Fitting a minibinder to a phage DNA packaging protein

The problem at this site is to cover exposed hydrophobic side chains while satisfying the polar groups among them. Leucines, cysteines and a phenylalanine lie beside backbone groups and carboxylates, which are costly to strip of water unless they find new partners. The target is the bacteriophage QLRG family DNA packaging protein from Pseudobacteroides cellulosolvens, and the binder is a helical miniprotein of 88 residues. All structures and binding changes here come from computation, and none was measured at the bench.

Target sequence: MTNSEILSTVKLLLDISDTSQDAIINYYISALQRRIVNICCLSSFPTELSDLVVDIIVRKIQDDRIDGLDSVNMGDTNIKIKSSKDSKNIIGYLEENMSELQNFQYTEVI

Starting binder: SSEVAKKLKEELKKVNLPAEVNQAIVEILNKAEKTKEEITVEEMKELLKEIFKRYIKNNKVSPKEEKLLQFQYALLILLIRAIKRKLQ

A model of the two together, with the target as the first chain:
Amino acid sequence: MTNSEILSTVKLLLDISDTSQDAIINYYISALQRRIVNICCLSSFPTELSDLVVDIIVRKIQDDRIDGLDSVNMGDTNIKIKSSKDSKNIIGYLEENMSELQNFQYTEVI
Amino acid sequence: SSEVAKKLKEELKKVNLPAEVNQAIVEILNKAEKTKEEITVEEMKELLKEIFKRYIKNNKVSPKEEKLLQFQYALLILLIRAIKRKLQ
């Protein structure tokens, strides 16, 4: 997928019909692609992983919508932020997707 | 299986793996192509674990290099899943 196709797919899945979110979504696309290339020491971003980039961005924006609703619906004092504050940025979402896979030390005992 | 192995070998060129690790992975993929045997994601995951663990143990890699290898391992698993999904 091209970056333009990633943008279009994210907007489709989030039911966004205007351009109001294009700048932030394009930032997320670039940030995720650069991070993946850098932490894995790649020569270029593998296009086979474009669906992962889409999924991460959709999840981030869906969670932002839910957190906003929870703050309004639950009143003023109970919960301002329902989920962990440390995992709210886009890179945190990528790291969650990868952390389970990095754990190859467990099978060494068996 | 033959298509997955071919595609994964192409994508490996984008990953700056140590030569020993890259060669071990390519040997597994060449065997899979030759025998036309399908390797499941879980089987490939276990084979990759053995390759990366052995390299880390034998080469006394620094903590920073070990962390890089862990990210590269995770990336390879993600690539295998994506390639298999696309070719279904």

Binder helix 4 lies across the target's Cys40, Leu49 and Leu101. Helix 3 covers target Phe104, while helix 1 and the following loop run past target Glu48, Ser43 and Cys41. Each variant is made from, and compared with, the best design so far, called the baseline.

The first variant combines L78I and R81L in helix 4, and predicted binding is greatly reduced. Leu78 rests on target Leu101, which Arg81 only grazes. The mutated binder cannot be placed reliably, so there are no new contacts to read. Either β-branching at 78 or the lost charge at 81 could be responsible.

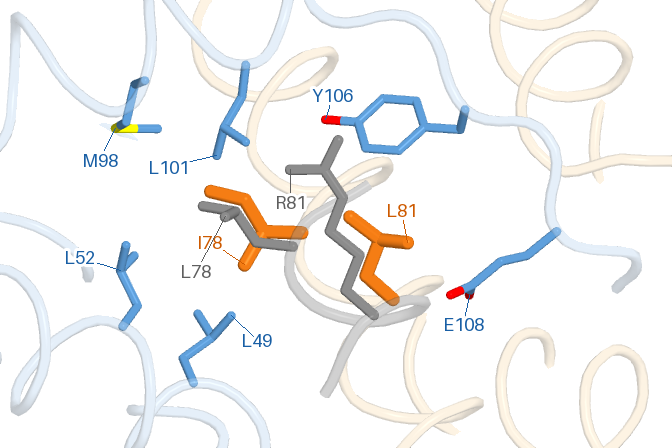
L78I and R81L near target Leu49, Leu52 and Leu101, with old side chains in gray, new ones in orange and target residues in blue. Each close-up shows one of several predicted models, with close polar atoms joined by dashes; some don't hold up in repeat predictions, and the text doesn't count them.

With K53S, Q72A and I77W, predicted binding is again sharply reduced. In the baseline, Lys53 and Gln72 lie against target Phe104 and Cys40 respectively and hydrogen-bond to their backbones, while Ile77 just reaches target Leu101. No dependable complex emerges. Shortening two polar side chains may forfeit those bonds, but the bulky tryptophan is also a suspect.

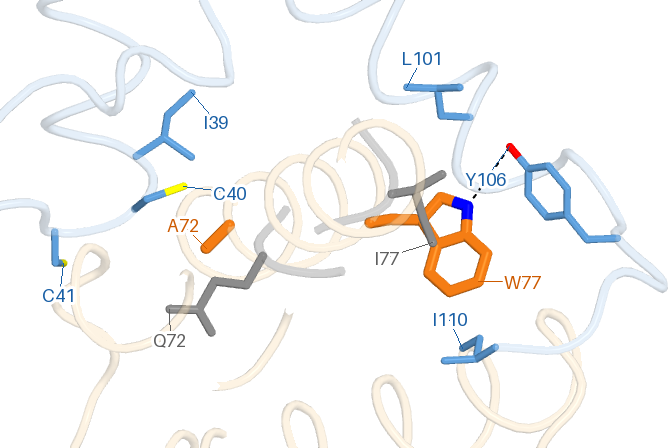
I77W and Q72A, with target Cys40, Leu101 and Tyr106.

Pairing Q70R with L75I in helix 4 strongly reduces predicted binding. Arg70 keeps the glutamine's contact with target Phe104 but loses Gln102. Ile75 still touches target Cys40 and Leu49, and trades Leu42 for Met98. A branched side chain may sit differently in this hydrophobic patch, although the two mutations cannot be separated here.

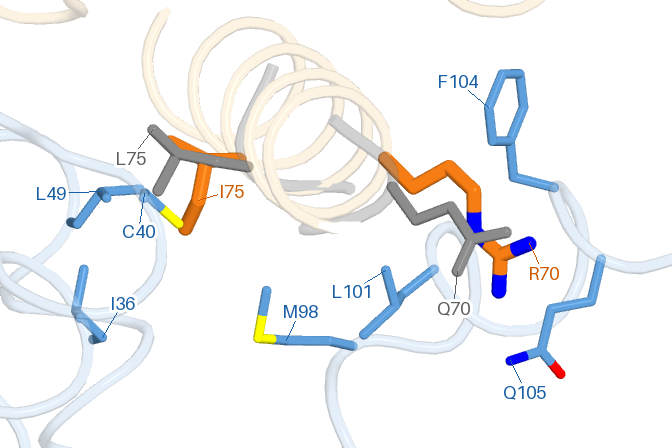
L75I and Q70R among target Cys40, Leu49, Met98 and Phe104.

K14Q alone, in helix 1, reduces predicted binding. Lysine and glutamine make the same main-chain hydrogen bond to target Ser43, so the contacts do not explain the result. Losing a positive charge near an acidic surface is one possibility.

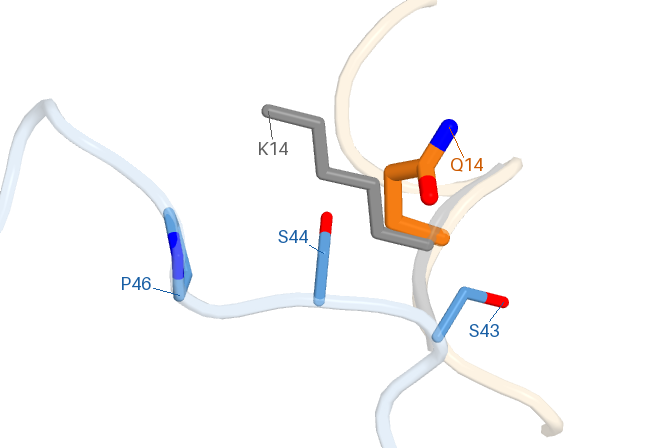
K14Q beside target Ser43, Ser44 and Pro46.

With K7R and K67Q, predicted binding is improved. Arg7 in helix 1 preserves the salt bridge to target Glu48, and Gln67 gives up a glancing contact with target Gln102. Along helix 4, Ile83 replaces Ala82 against target Glu48, and Arg85 gains a salt bridge to target Asp55. Better pairing with this acidic edge may account for the gain, and both mutations enter the baseline.

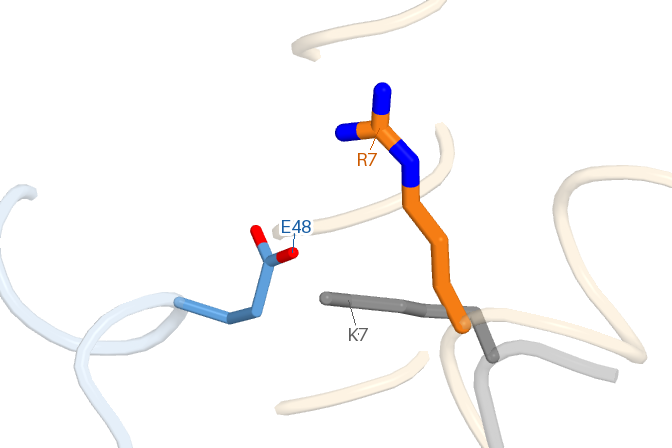
K7R and target Glu48.

L79S, in helix 4, reduces predicted binding severely. The leucine sits against target Leu49, and with serine the binder has no well-defined position on the target. A small hydroxyl side chain presumably cannot replace that nonpolar cover.

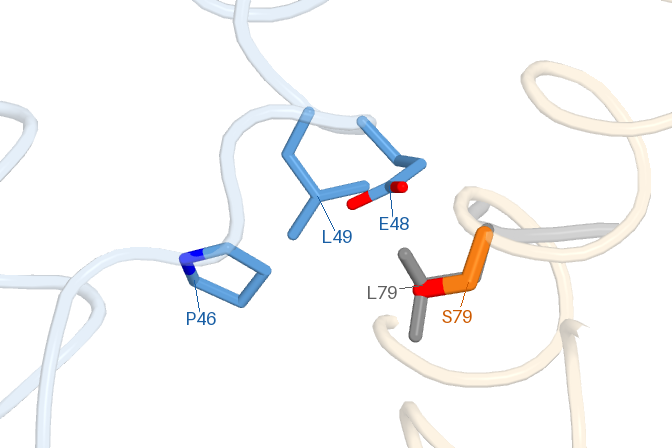
L79S with target Pro46, Glu48 and Leu49.

F71N, in the same helix, improves predicted binding. Phe71 lies against target Ile39, Met98 and Gln102. Asparagine gives up Met98 but still touches Ile39, and it adds hydrogen bonds to the Ile39 backbone and to Gln102. This spot seems to reward satisfying polar groups more than covering them with a ring. Asn71 is carried forward.

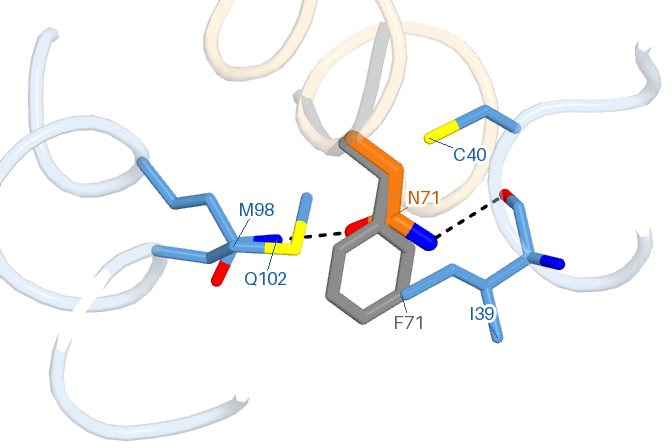
F71N among target Ile39, Cys40, Met98 and Gln102.

When L78Y is combined with R85I, predicted binding is greatly reduced. Tyr78 extends beyond the leucine's partner, target Leu101, to Leu49 and Leu52, and hydrogen-bonds to the Leu52 backbone. However, binder Tyr73 and Ile77 come away from Leu101, and Ile85 loses the arginine's by now marginal contact with target Asp55. The larger ring may gain its own contacts at the expense of its neighbors.

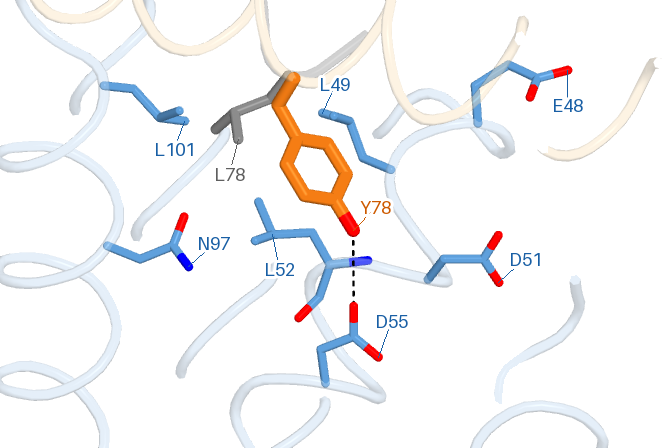
L78Y with target Leu49, Leu52 and Leu101.

The single mutation L68F also brings a large reduction in predicted binding. Leu68, early in helix 4, fits against target Cys40 and Cys41, whereas the phenylalanine variant yields no trustworthy arrangement. Both side chains are hydrophobic, so size or shape is the likely difficulty.

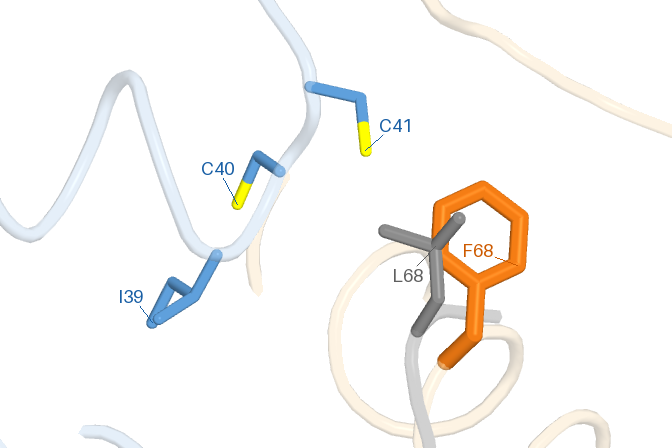
L68F beside target Ile39, Cys40 and Cys41.

A variant carrying Q67G, N71Q and A74L has much reduced predicted binding. In the baseline, Gln67 brushes target Gln102, Asn71 makes its hydrogen bonds, and Ala74 tucks against target Met98 and Leu101. The new complex is too uncertain to interpret. Glycine could loosen the helix, glutamine could overshoot the asparagine's partners, or leucine could crowd the alanine's space.

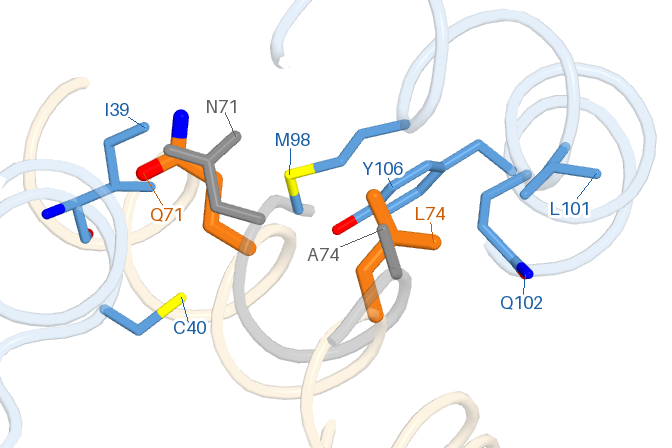
N71Q and A74L with target Ile39, Met98, Leu101 and Gln102.

I56L and I77V together leave predicted binding essentially unchanged. Leu56 in helix 3 stays on target Phe104 and adds Gln105, while valine meets target Leu101 as isoleucine does. Binder Glu11 also gains a hydrogen bond to the target's Glu48 backbone. These conservative swaps appear tolerated, but the baseline stays as it is.

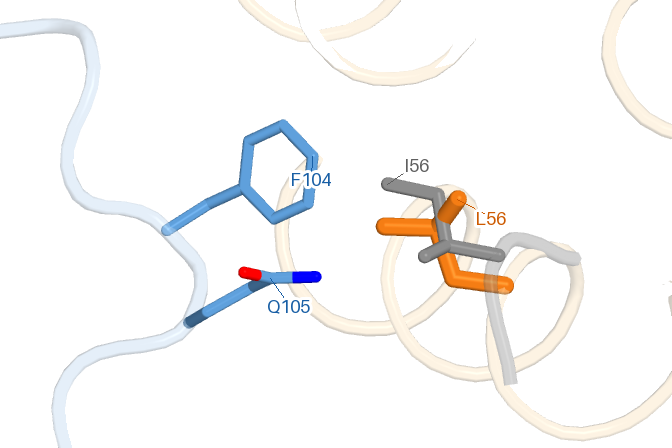
I56L next to target Phe104 and Gln105.

With E11A, K53R and K86Q, predicted binding is likewise about the same. Ala11 removes a negative charge close to target Glu48, but binder positions 7 and 86 lose their salt bridges to it, with Gln86 bonding to its backbone instead. Arg53 exchanges a salt bridge with target Glu108 for a hydrogen bond to the Phe104 backbone. Gains and losses may cancel.

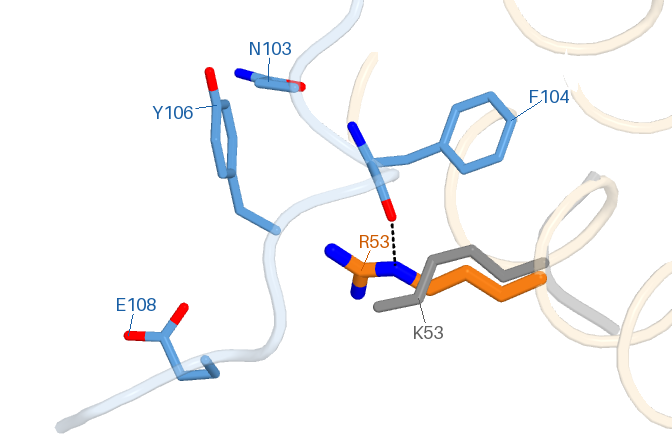
K53R with target Phe104, Tyr106 and Glu108.

I77L makes no appreciable difference to predicted binding. Either isomer touches target Leu101. Nearby, binder Leu78 picks up target Leu52 as binder Tyr73 loses Leu101. Position 77 seems undemanding about the shape of its aliphatic side chain.

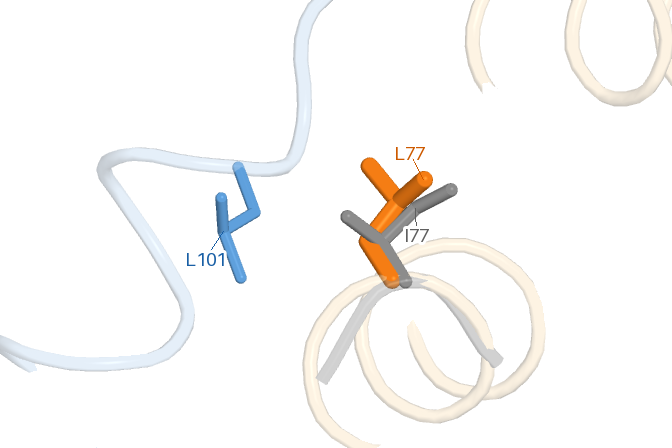
I77L and target Leu101.

After K49V and Q70T, predicted binding is effectively unchanged. Valine in helix 3 retains little of the lysine's contact with target Phe104, while Thr70 keeps target Gln102 and Phe104 and adds Gln105. Full contact from Lys49 therefore looks dispensable, at least in this pairing. Neither mutation is kept.

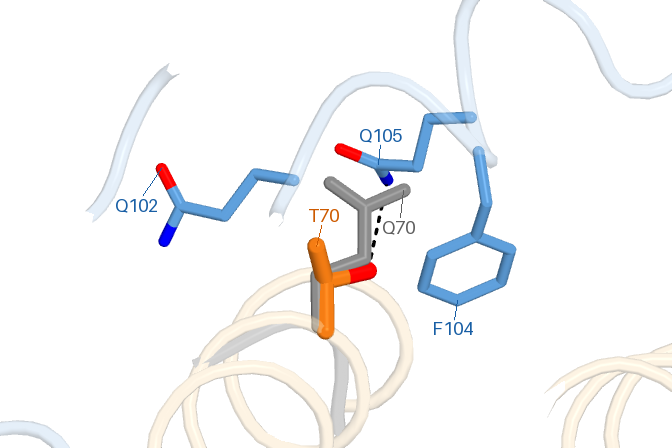
Q70T beside target Gln102, Phe104 and Gln105.

Introducing E11F, K14N and N16L into helix 1 and its loop reduces predicted binding. Phe11 lies on target Leu42 and Pro46, where glutamate lies on Pro46 and Glu48, and Asn14 adds a hydrogen bond to target Ser43. The main-chain pairing survives, but Leu16 lacks the asparagine's additional bond and packing with target Cys41. Binder Arg7 and Lys86 also lose their salt bridges to Glu48. The new nonpolar contact probably fails to repay these polar losses.

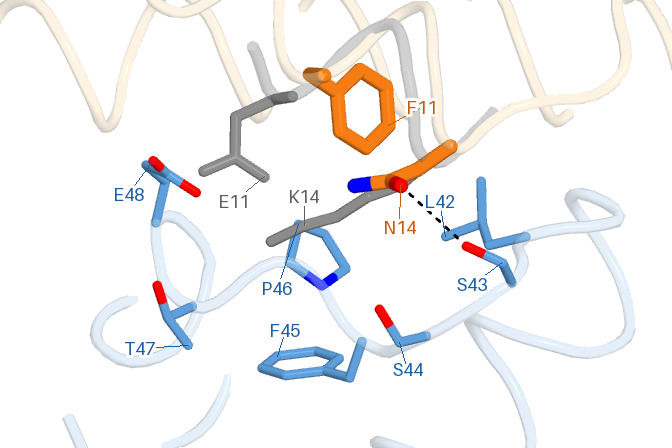
K14N and E11F along target Leu42, Ser43, Pro46 and Glu48.

The combination of E10A, Q70R and I77V improves predicted binding. Arg70 keeps the glutamine's packing against target Gln102 and Phe104 and hydrogen-bonds to the backbone of both. Position 10 has no lasting target contact either way, and Val77 stays on target Leu101. Binder Glu11 also gains bonds to the backbone of target Thr47 and Glu48. Arginine is a plausible contributor, though no variant isolates it. Its presence here points toward L75I as the trouble in the earlier pairing, with the caveat that the baseline has since changed. All three mutations are kept.

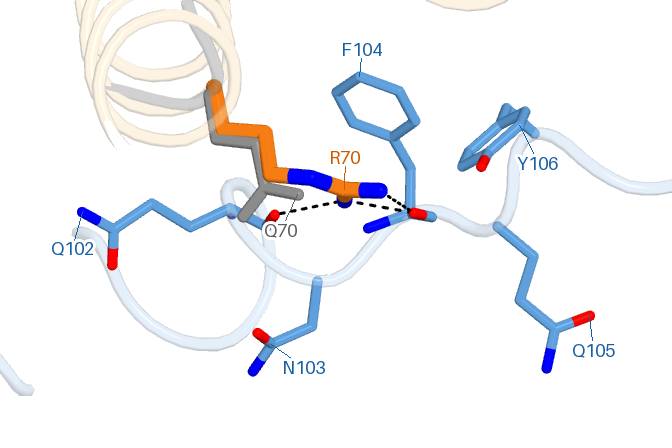
Q70R with target Gln102, Phe104 and Gln105.

This variant is the best design overall. It carries K7R, E10A, K67Q, Q70R, F71N and I77V, its interface is modelled with confidence, and its predicted binding is greatly improved over the start.

Final binder: SSEVAKRLKAELKKVNLPAEVNQAIVEILNKAEKTKEEITVEEMKELLKEIFKRYIKNNKVSPKEEQLLRNQYALLVLLIRAIKRKLQ

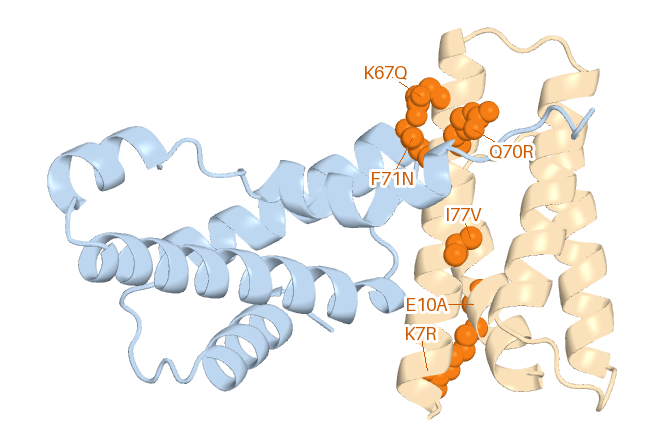
The whole final complex, with the target in pale blue, the binder in pale orange and side chains that differ from the start as orange spheres.

Against this target, the predictions favor a closely fitted aliphatic face on binder helix 4: Leu68 on target Cys40 and Cys41, Leu75 and Leu79 on target Leu49, and Ala74 and Leu78 on target Leu101. Binder position 77 accepts isoleucine, leucine or valine, and helix 3 covers target Phe104 with some latitude. Around this core, they favor polar side chains that reach the target's backbone, most clearly Asn71, along with Asn16, Arg70 and Gln72. Basic residues at binder positions 7, 85 and 86 pair with the target's Glu48 and Asp55, and lysine is preferred to glutamine at binder position 14.

The clearest things to avoid in the binder are phenylalanine at 68 and serine at 79. On the weaker evidence of combined mutations, the predictions also disfavor β-branching at 75 or 78, extra bulk at 74 or 78, and removing the amides at 16 and 72.